Student: The target is an Acinetobacter restriction alleviation protein of the Lar family: MNNFYDPCLELKPCPFCGGEAGIARIGNSHTREYVVQIGCRMFGCTVNLRVGAPKGHATSEWVDGKAIEKWNKRVEEQSHEE

The starting nanobody, numbered sequentially like the target, is: QVQLQESGGGLVQPGGSLRLSCIASGRISSDDPMGWFRQVPGKERTFVSGIQLRYGTSYYVNSVKGRFTISRDRAKNTVYLQMNSLKPEDTAVYYCAALSVETLTMYWGQGTQVTVSS

Tutor: All structures and binding outcomes here are predictions, with no experiment behind them.

Student: Would you expect aspartate in place of the binder's Gly35 to destabilise the complex?

Tutor: Yes, the complex is likely destabilised. Gly35, in CDR1, just grazes the target's Phe16, and with aspartate the nanobody cannot be placed reliably. Glycine probably leaves room for the ring, where aspartate adds bulk and a charge that is costly to bury. The starting design remains the incumbent.

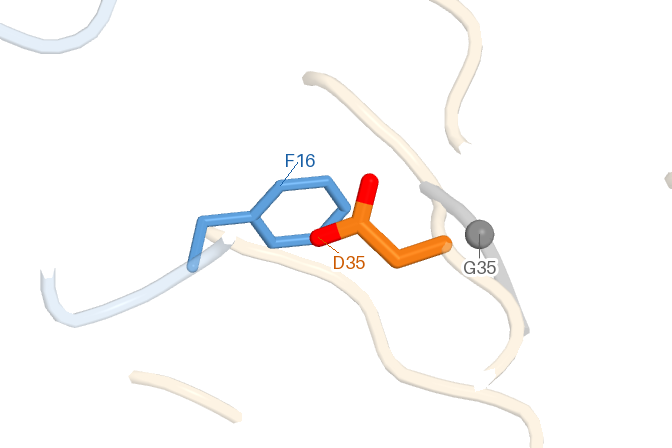
Aspartate in place of Gly35, overlaid on the earlier pose near Phe16, with the old residue gray, the new orange and the target blue. Only one of the repeated predictions is pictured each time, with dashes for its possible hydrogen bonds; the text follows the consensus of the predictions, so the two can differ.

Student: Does binding rise with tryptophan in place of the binder's Tyr107?

Tutor: No, predicted binding stays about flat, so the incumbent stands. This CDR3 tyrosine rests against the target's Glu81, while tryptophan finds no lasting partner. The binder's Leu104 also loses touch with the target's Leu49. Neither contact seems decisive here.

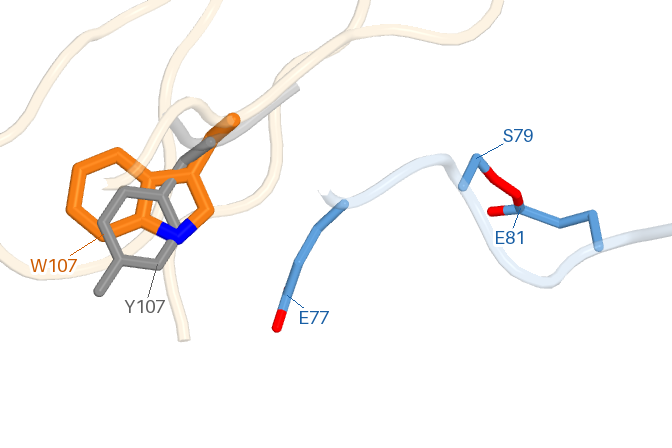
Tryptophan in place of Tyr107, with the target's Glu77, Ser79 and Glu81.

Student: Would histidine in place of the binder's Gly35 count as affinity maturation?

Tutor: No, it erodes predicted affinity and is dropped. Glycine's faint contact with the target's Phe16 gives way to an uncertain binding position. Histidine is usually neutral, so crowding explains both edits here better than charge alone does.

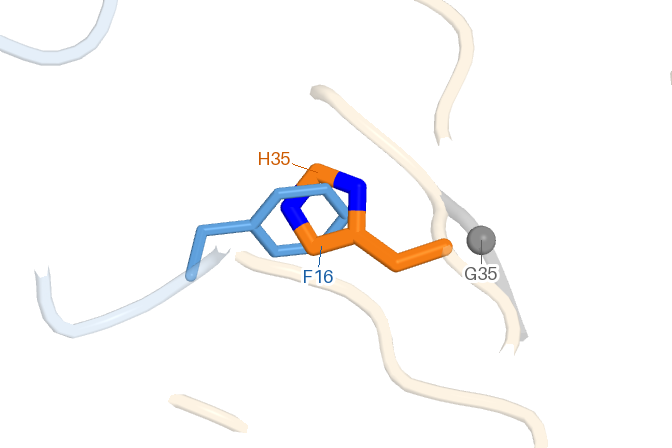
Histidine in place of Gly35, overlaid on the earlier pose beside the target's Phe16.

Student: Would tyrosine in place of the binder's Pro33 destabilise the complex?

Tutor: No, stability likely stays about the same. Proline, in CDR1, touches the target's Phe16. Tyrosine keeps that contact, reaches Thr46 and Val47, and hydrogen-bonds to both their backbones and to the Thr46 side chain. Meanwhile the binder's Thr57 leaves the target's Gly44. New hydrogen bonds may only repay the cost of shedding water, and we keep proline.

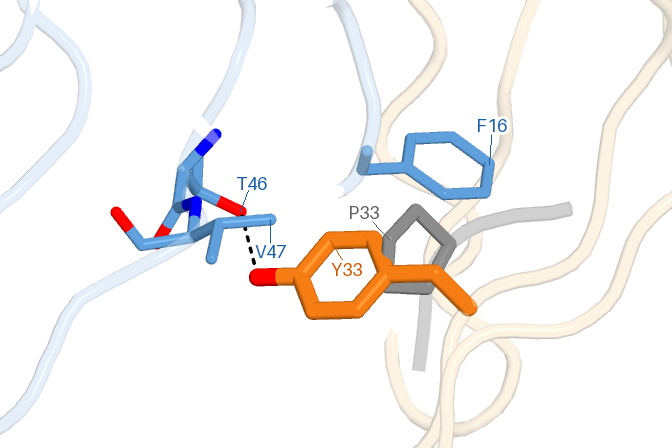
Tyrosine in place of Pro33, with the target's Phe16, Thr46 and Val47.

Student: Does binding rise with phenylalanine in place of the binder's Tyr59?

Tutor: Yes, it is predicted to rise, making this mutant the incumbent. Either ring at this CDR2 position lies against the target's Phe16, Gly44 and Cys45, and the binder's Pro33 now also reaches the target's Val47. Removing the hydroxyl may let the nanobody settle more snugly in this pose, though the nearly unchanged contacts say little.

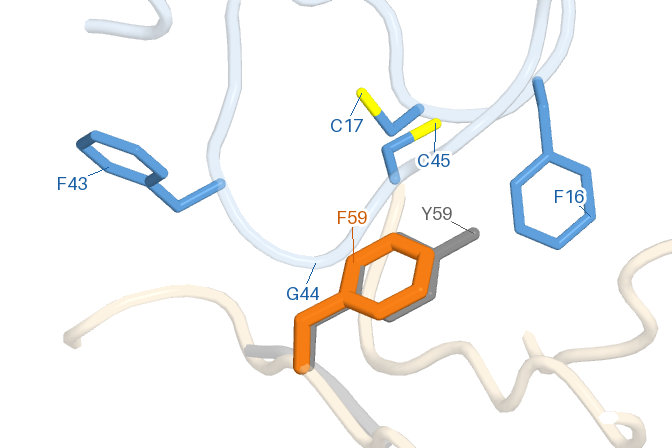
Phenylalanine in place of Tyr59, with the target's Phe16, Cys17, Phe43, Gly44 and Cys45.

Student: Would histidine in place of the binder's Gly50 mature affinity?

Tutor: No, predicted affinity stays roughly flat, and glycine stays. Gly50, in CDR2, only brushes the target's Phe16, whereas histidine presses against Phe16 and Cys45 and hydrogen-bonds to the Cys45 backbone. The nanobody shifts, bringing its Thr57, Phe59 and Ala97 against the target's Thr46, Cys17 and Phe16, respectively. However, its Pro33 leaves Val47 and its Phe59 leaves Phe16, so gains and losses seem to cancel.

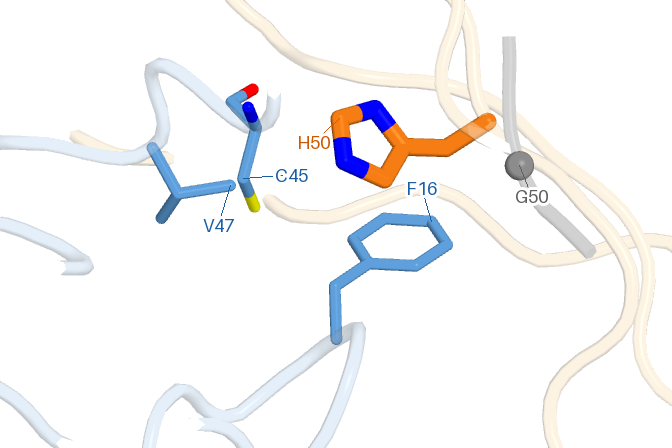
Histidine in place of Gly50, with the target's Phe16, Cys45 and Val47.

Student: Would you expect threonine in place of the binder's Ile28 to destabilise the complex?

Tutor: Yes, it likely does, so isoleucine stays. Ile28 makes no persistent contact with the target, yet the mutant has no dependable docking position. The contacts don't explain this; perhaps isoleucine helps shape CDR1.

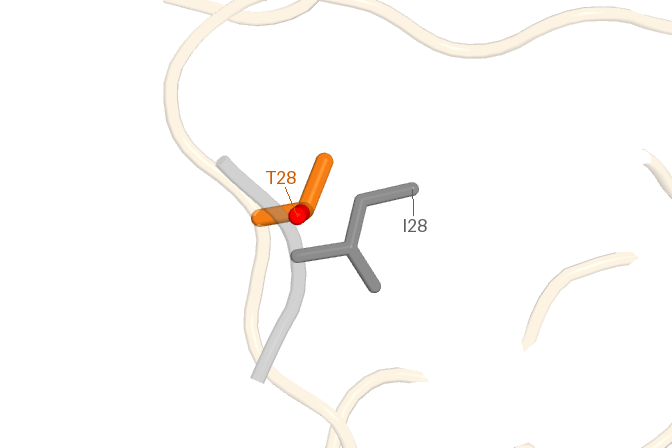
Threonine in place of Ile28, with no target residue near enough to show.

Student: Does binding rise with alanine in place of the binder's Gly35 and threonine in place of its Leu104?

Tutor: No, predicted binding falls sharply, and neither edit is kept. In the incumbent, Gly35 skims the target's Phe16 and Leu104, in CDR3, nestles against the target's Leu49 and Trp71. The mutant's placement is unresolved. Alanine could crowd the ring, and the shorter, more polar threonine could cover the hydrophobic patch poorly, but we cannot separate their effects.

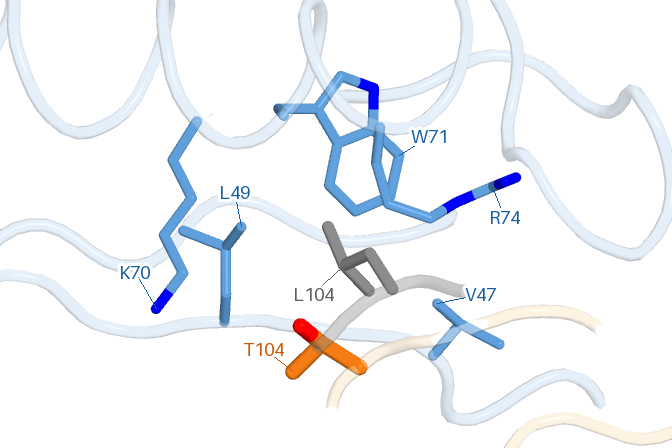
Threonine in place of Leu104, overlaid on the earlier pose with the target's Val47, Leu49, Lys70, Trp71 and Arg74.

Student: Would aspartate in place of the binder's Thr103 be an affinity-maturing edit?

Tutor: No, it erodes predicted affinity, and the incumbent holds. Thr103 has no regular partner on the target, so no lost contact explains why the mutant's pose becomes uncertain. A new charge beside the binder's Glu102 might disturb CDR3.

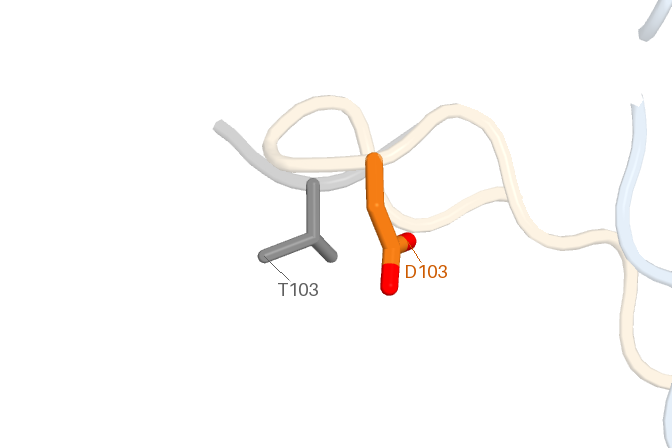
Aspartate in place of Thr103, with no target residue close enough to draw.

Student: Would valine in place of the binder's Gly35, together with tyrosine in place of its Gly50, destabilise the complex?

Tutor: Yes, the predicted destabilisation is severe, and both are discarded. Each glycine lightly touches the target's Phe16, and no credible arrangement emerges once both are replaced. Together the larger side chains may overfill the space around that ring. Position 50 does tolerate histidine, but this pair cannot tell us about tyrosine alone.

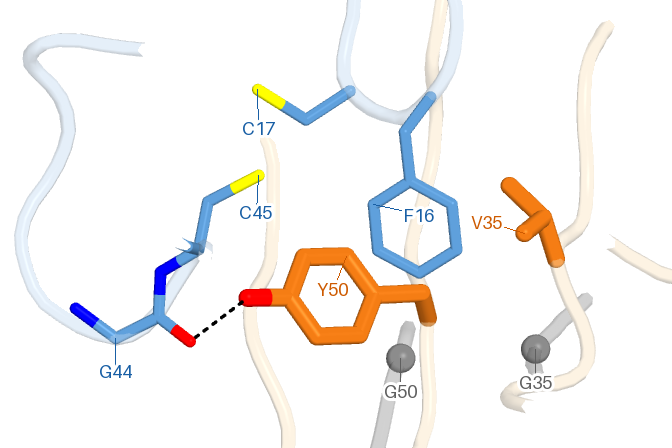
Tyrosine in place of Gly50 and valine in place of Gly35, with the target's Phe16, Cys17, Gly44 and Cys45.

Student: Does binding rise with lysine in place of the binder's Leu104?

Tutor: No, it is predicted to fall, so leucine stays. Leucine covers the target's Leu49 and Trp71, while the lysine mutant has no well-defined fit. A charged tip probably suits that greasy surface poorly, and the target's nearby Lys70 and Arg74 may repel it.

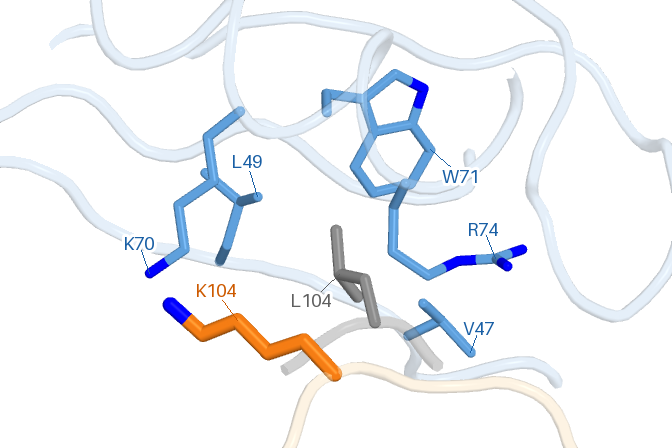
Lysine in place of Leu104, overlaid on the earlier pose with the target's Leu49, Lys70, Trp71 and Arg74.

Student: Would serine in place of the binder's Phe59, plus isoleucine in place of its Leu104, mature affinity?

Tutor: No, predicted affinity erodes greatly, and the incumbent is unchanged. Phe59 meets the target's Phe16, Gly44 and Cys45, and Leu104 meets Leu49 and Trp71, but the mutant cannot be positioned with confidence. Serine gives up a broad ring, and isoleucine, although hydrophobic, branches closer to the backbone than leucine. Either or both could be responsible.

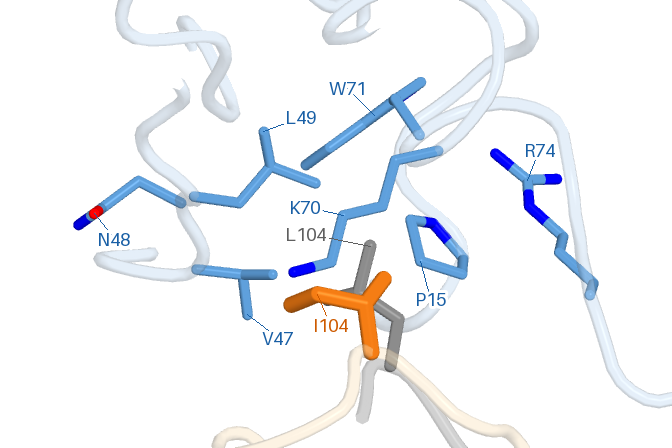
Isoleucine in place of Leu104, with the target's Val47, Leu49, Lys70, Trp71 and Arg74.

Student: Would you expect aspartate in place of the binder's Leu104 to destabilise the complex?

Tutor: Yes, it is likely destabilised, and by a wide margin, so we keep leucine. Its contacts with the target's Leu49 and Trp71 give way to an unsettled pose. Despite the positive residues nearby, a negative charge costs more than lysine does. I infer that the site mainly needs nonpolar surface, which lysine's long stem partly supplies and aspartate lacks.

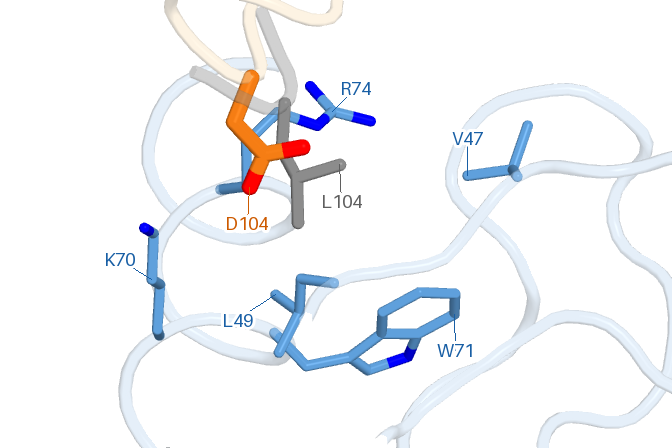
Aspartate in place of Leu104, overlaid on the earlier pose with the target's Leu49, Lys70, Trp71 and Arg74.

Student: Does binding rise with valine in place of the binder's Pro33 and arginine in place of its Leu104?

Tutor: No, predicted binding falls, and neither is carried forward. Pro33 touches the target's Phe16 and Val47, and Leu104 touches Leu49 and Trp71; the mutant yields no trustworthy contacts to compare. The result fits a dislike of charge at 104, but valine could contribute too.

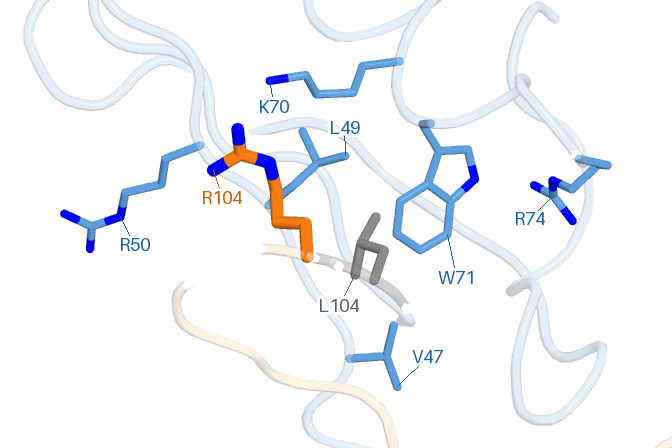
Arginine in place of Leu104, with the target's Leu49, Arg50, Lys70, Trp71 and Arg74.

Student: Would tyrosine in place of the binder's Phe59, with methionine in place of its Leu104, mature affinity?

Tutor: Yes, it matures predicted affinity, and this mutant becomes the incumbent. The ring at 59 keeps the target's Gly44 and Cys45 and trades Phe16 for Cys17 and Phe43. Methionine keeps Trp71, trades Leu49 for Pro15 and Arg74, and forms a backbone-to-backbone hydrogen bond with the target's Val75.

Restoring tyrosine leaves Met104 as the only difference from the starting design, which was already outranked, so that comparison points to methionine. Its flexible, unbranched, nonpolar chain may fit the patch while letting the backbones meet. Whether phenylalanine would pair better with it is unknown.

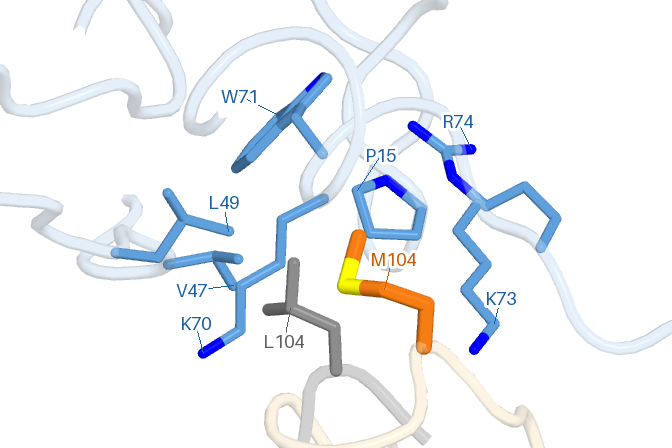
Methionine in place of Leu104, with the target's Pro15, Leu49, Trp71 and Arg74.

Student: On this incumbent, would histidine in place of the binder's Gly50 destabilise the complex?

Tutor: No, the complex is likely stabilised, giving a new incumbent. Where glycine scarcely reaches the target's Phe16, histidine lies against Phe16, Cys45 and Val47. The binder's Ala97 gains Phe16, its Glu102 makes a backbone hydrogen bond to the target's Lys70, and its Met104 touches Lys70 too. The binder's Leu99 gives up Val47, and Met104 gives up Pro15.

The same edit makes little difference alongside Phe59 and Leu104. With Tyr59 and Met104, the nanobody may sit so that histidine fills a gap at less cost to its neighbours.

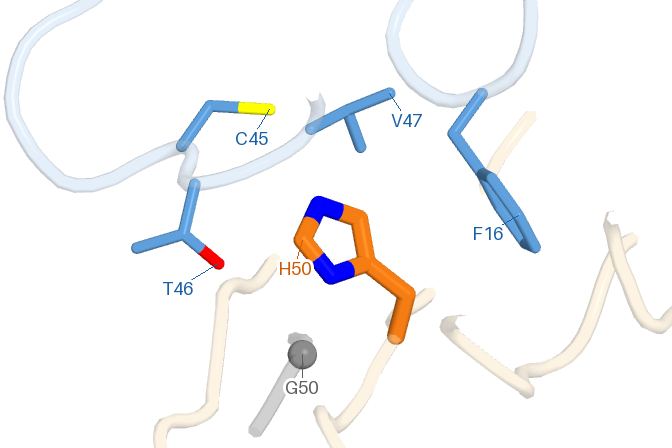
Histidine in place of Gly50, with the target's Phe16, Cys45, Thr46 and Val47.

Student: Does binding rise with histidine in place of the binder's Thr105?

Tutor: No, it is predicted to fall, so threonine stays. Thr105, in CDR3, contacts the target's Val75 and Glu77, while histidine retains only Val75. The binder also loses Met104's backbone bond to Val75, Trp108's hydrogen bond to Glu76 and Gln3's contact with Ser79. Threonine favors an extended backbone, and the bulkier ring may disrupt the pairing with this target strand.

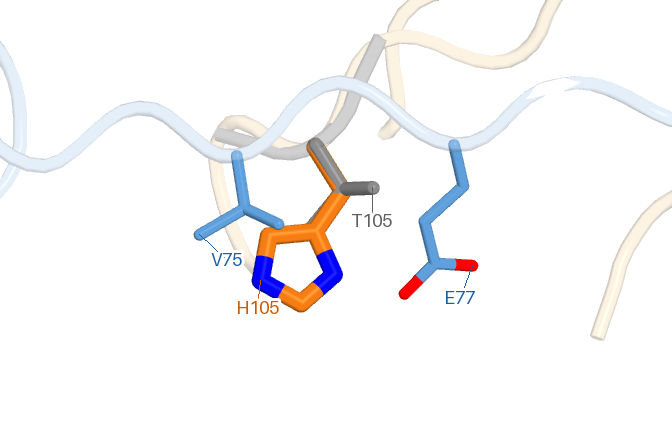
Histidine in place of Thr105, with the target's Val75 and Glu77.

Student: Which design comes out best overall?

Tutor: The one with histidine in place of Gly50 and methionine in place of Leu104. Its predicted binding is far better than the starting design's, though confidence in the modelled interface is only moderate: QVQLQESGGGLVQPGGSLRLSCIASGRISSDDPMGWFRQVPGKERTFVSHIQLRYGTSYYVNSVKGRFTISRDRAKNTVYLQMNSLKPEDTAVYYCAALSVETMTMYWGQGTQVTVSS

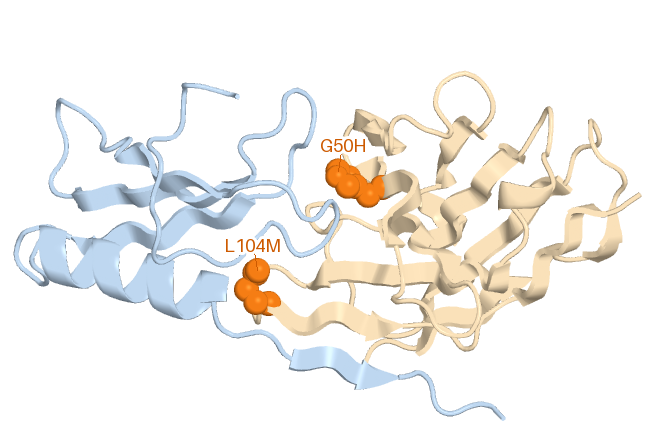
The final complex, with the target pale blue, the binder pale orange and side chains that differ from the start as orange spheres.

Student: What does this target want from a binder?

Tutor: The predictions favor a largely nonpolar cradle for the target's Phe16, formed by the binder's Pro33, Phe37, Phe47, His50, Ala97, Leu99 and Met106. They favor glycine at binder position 35 and an aromatic ring at 59, against the target's Gly44 and Cys45. Histidine at 50 helps in the company of Tyr59 and Met104.

They also favor a flexible hydrophobic side chain at binder position 104, with methionine the best tried, against the target's Leu49, Lys70 and Trp71. From there, the binder's Met104, Met106 and Trp108 pair backbone to backbone with the target's Val75, Glu77 and Ser79, and compact Thr105 suits that stretch.

In the binder, they argue against bulk at 35, charge at 104 and histidine at 105. They also favor keeping Ile28 and Thr103, although neither steadily touches the target. Larger rings at 33 and 107 bring no predicted gain, even where they add contacts.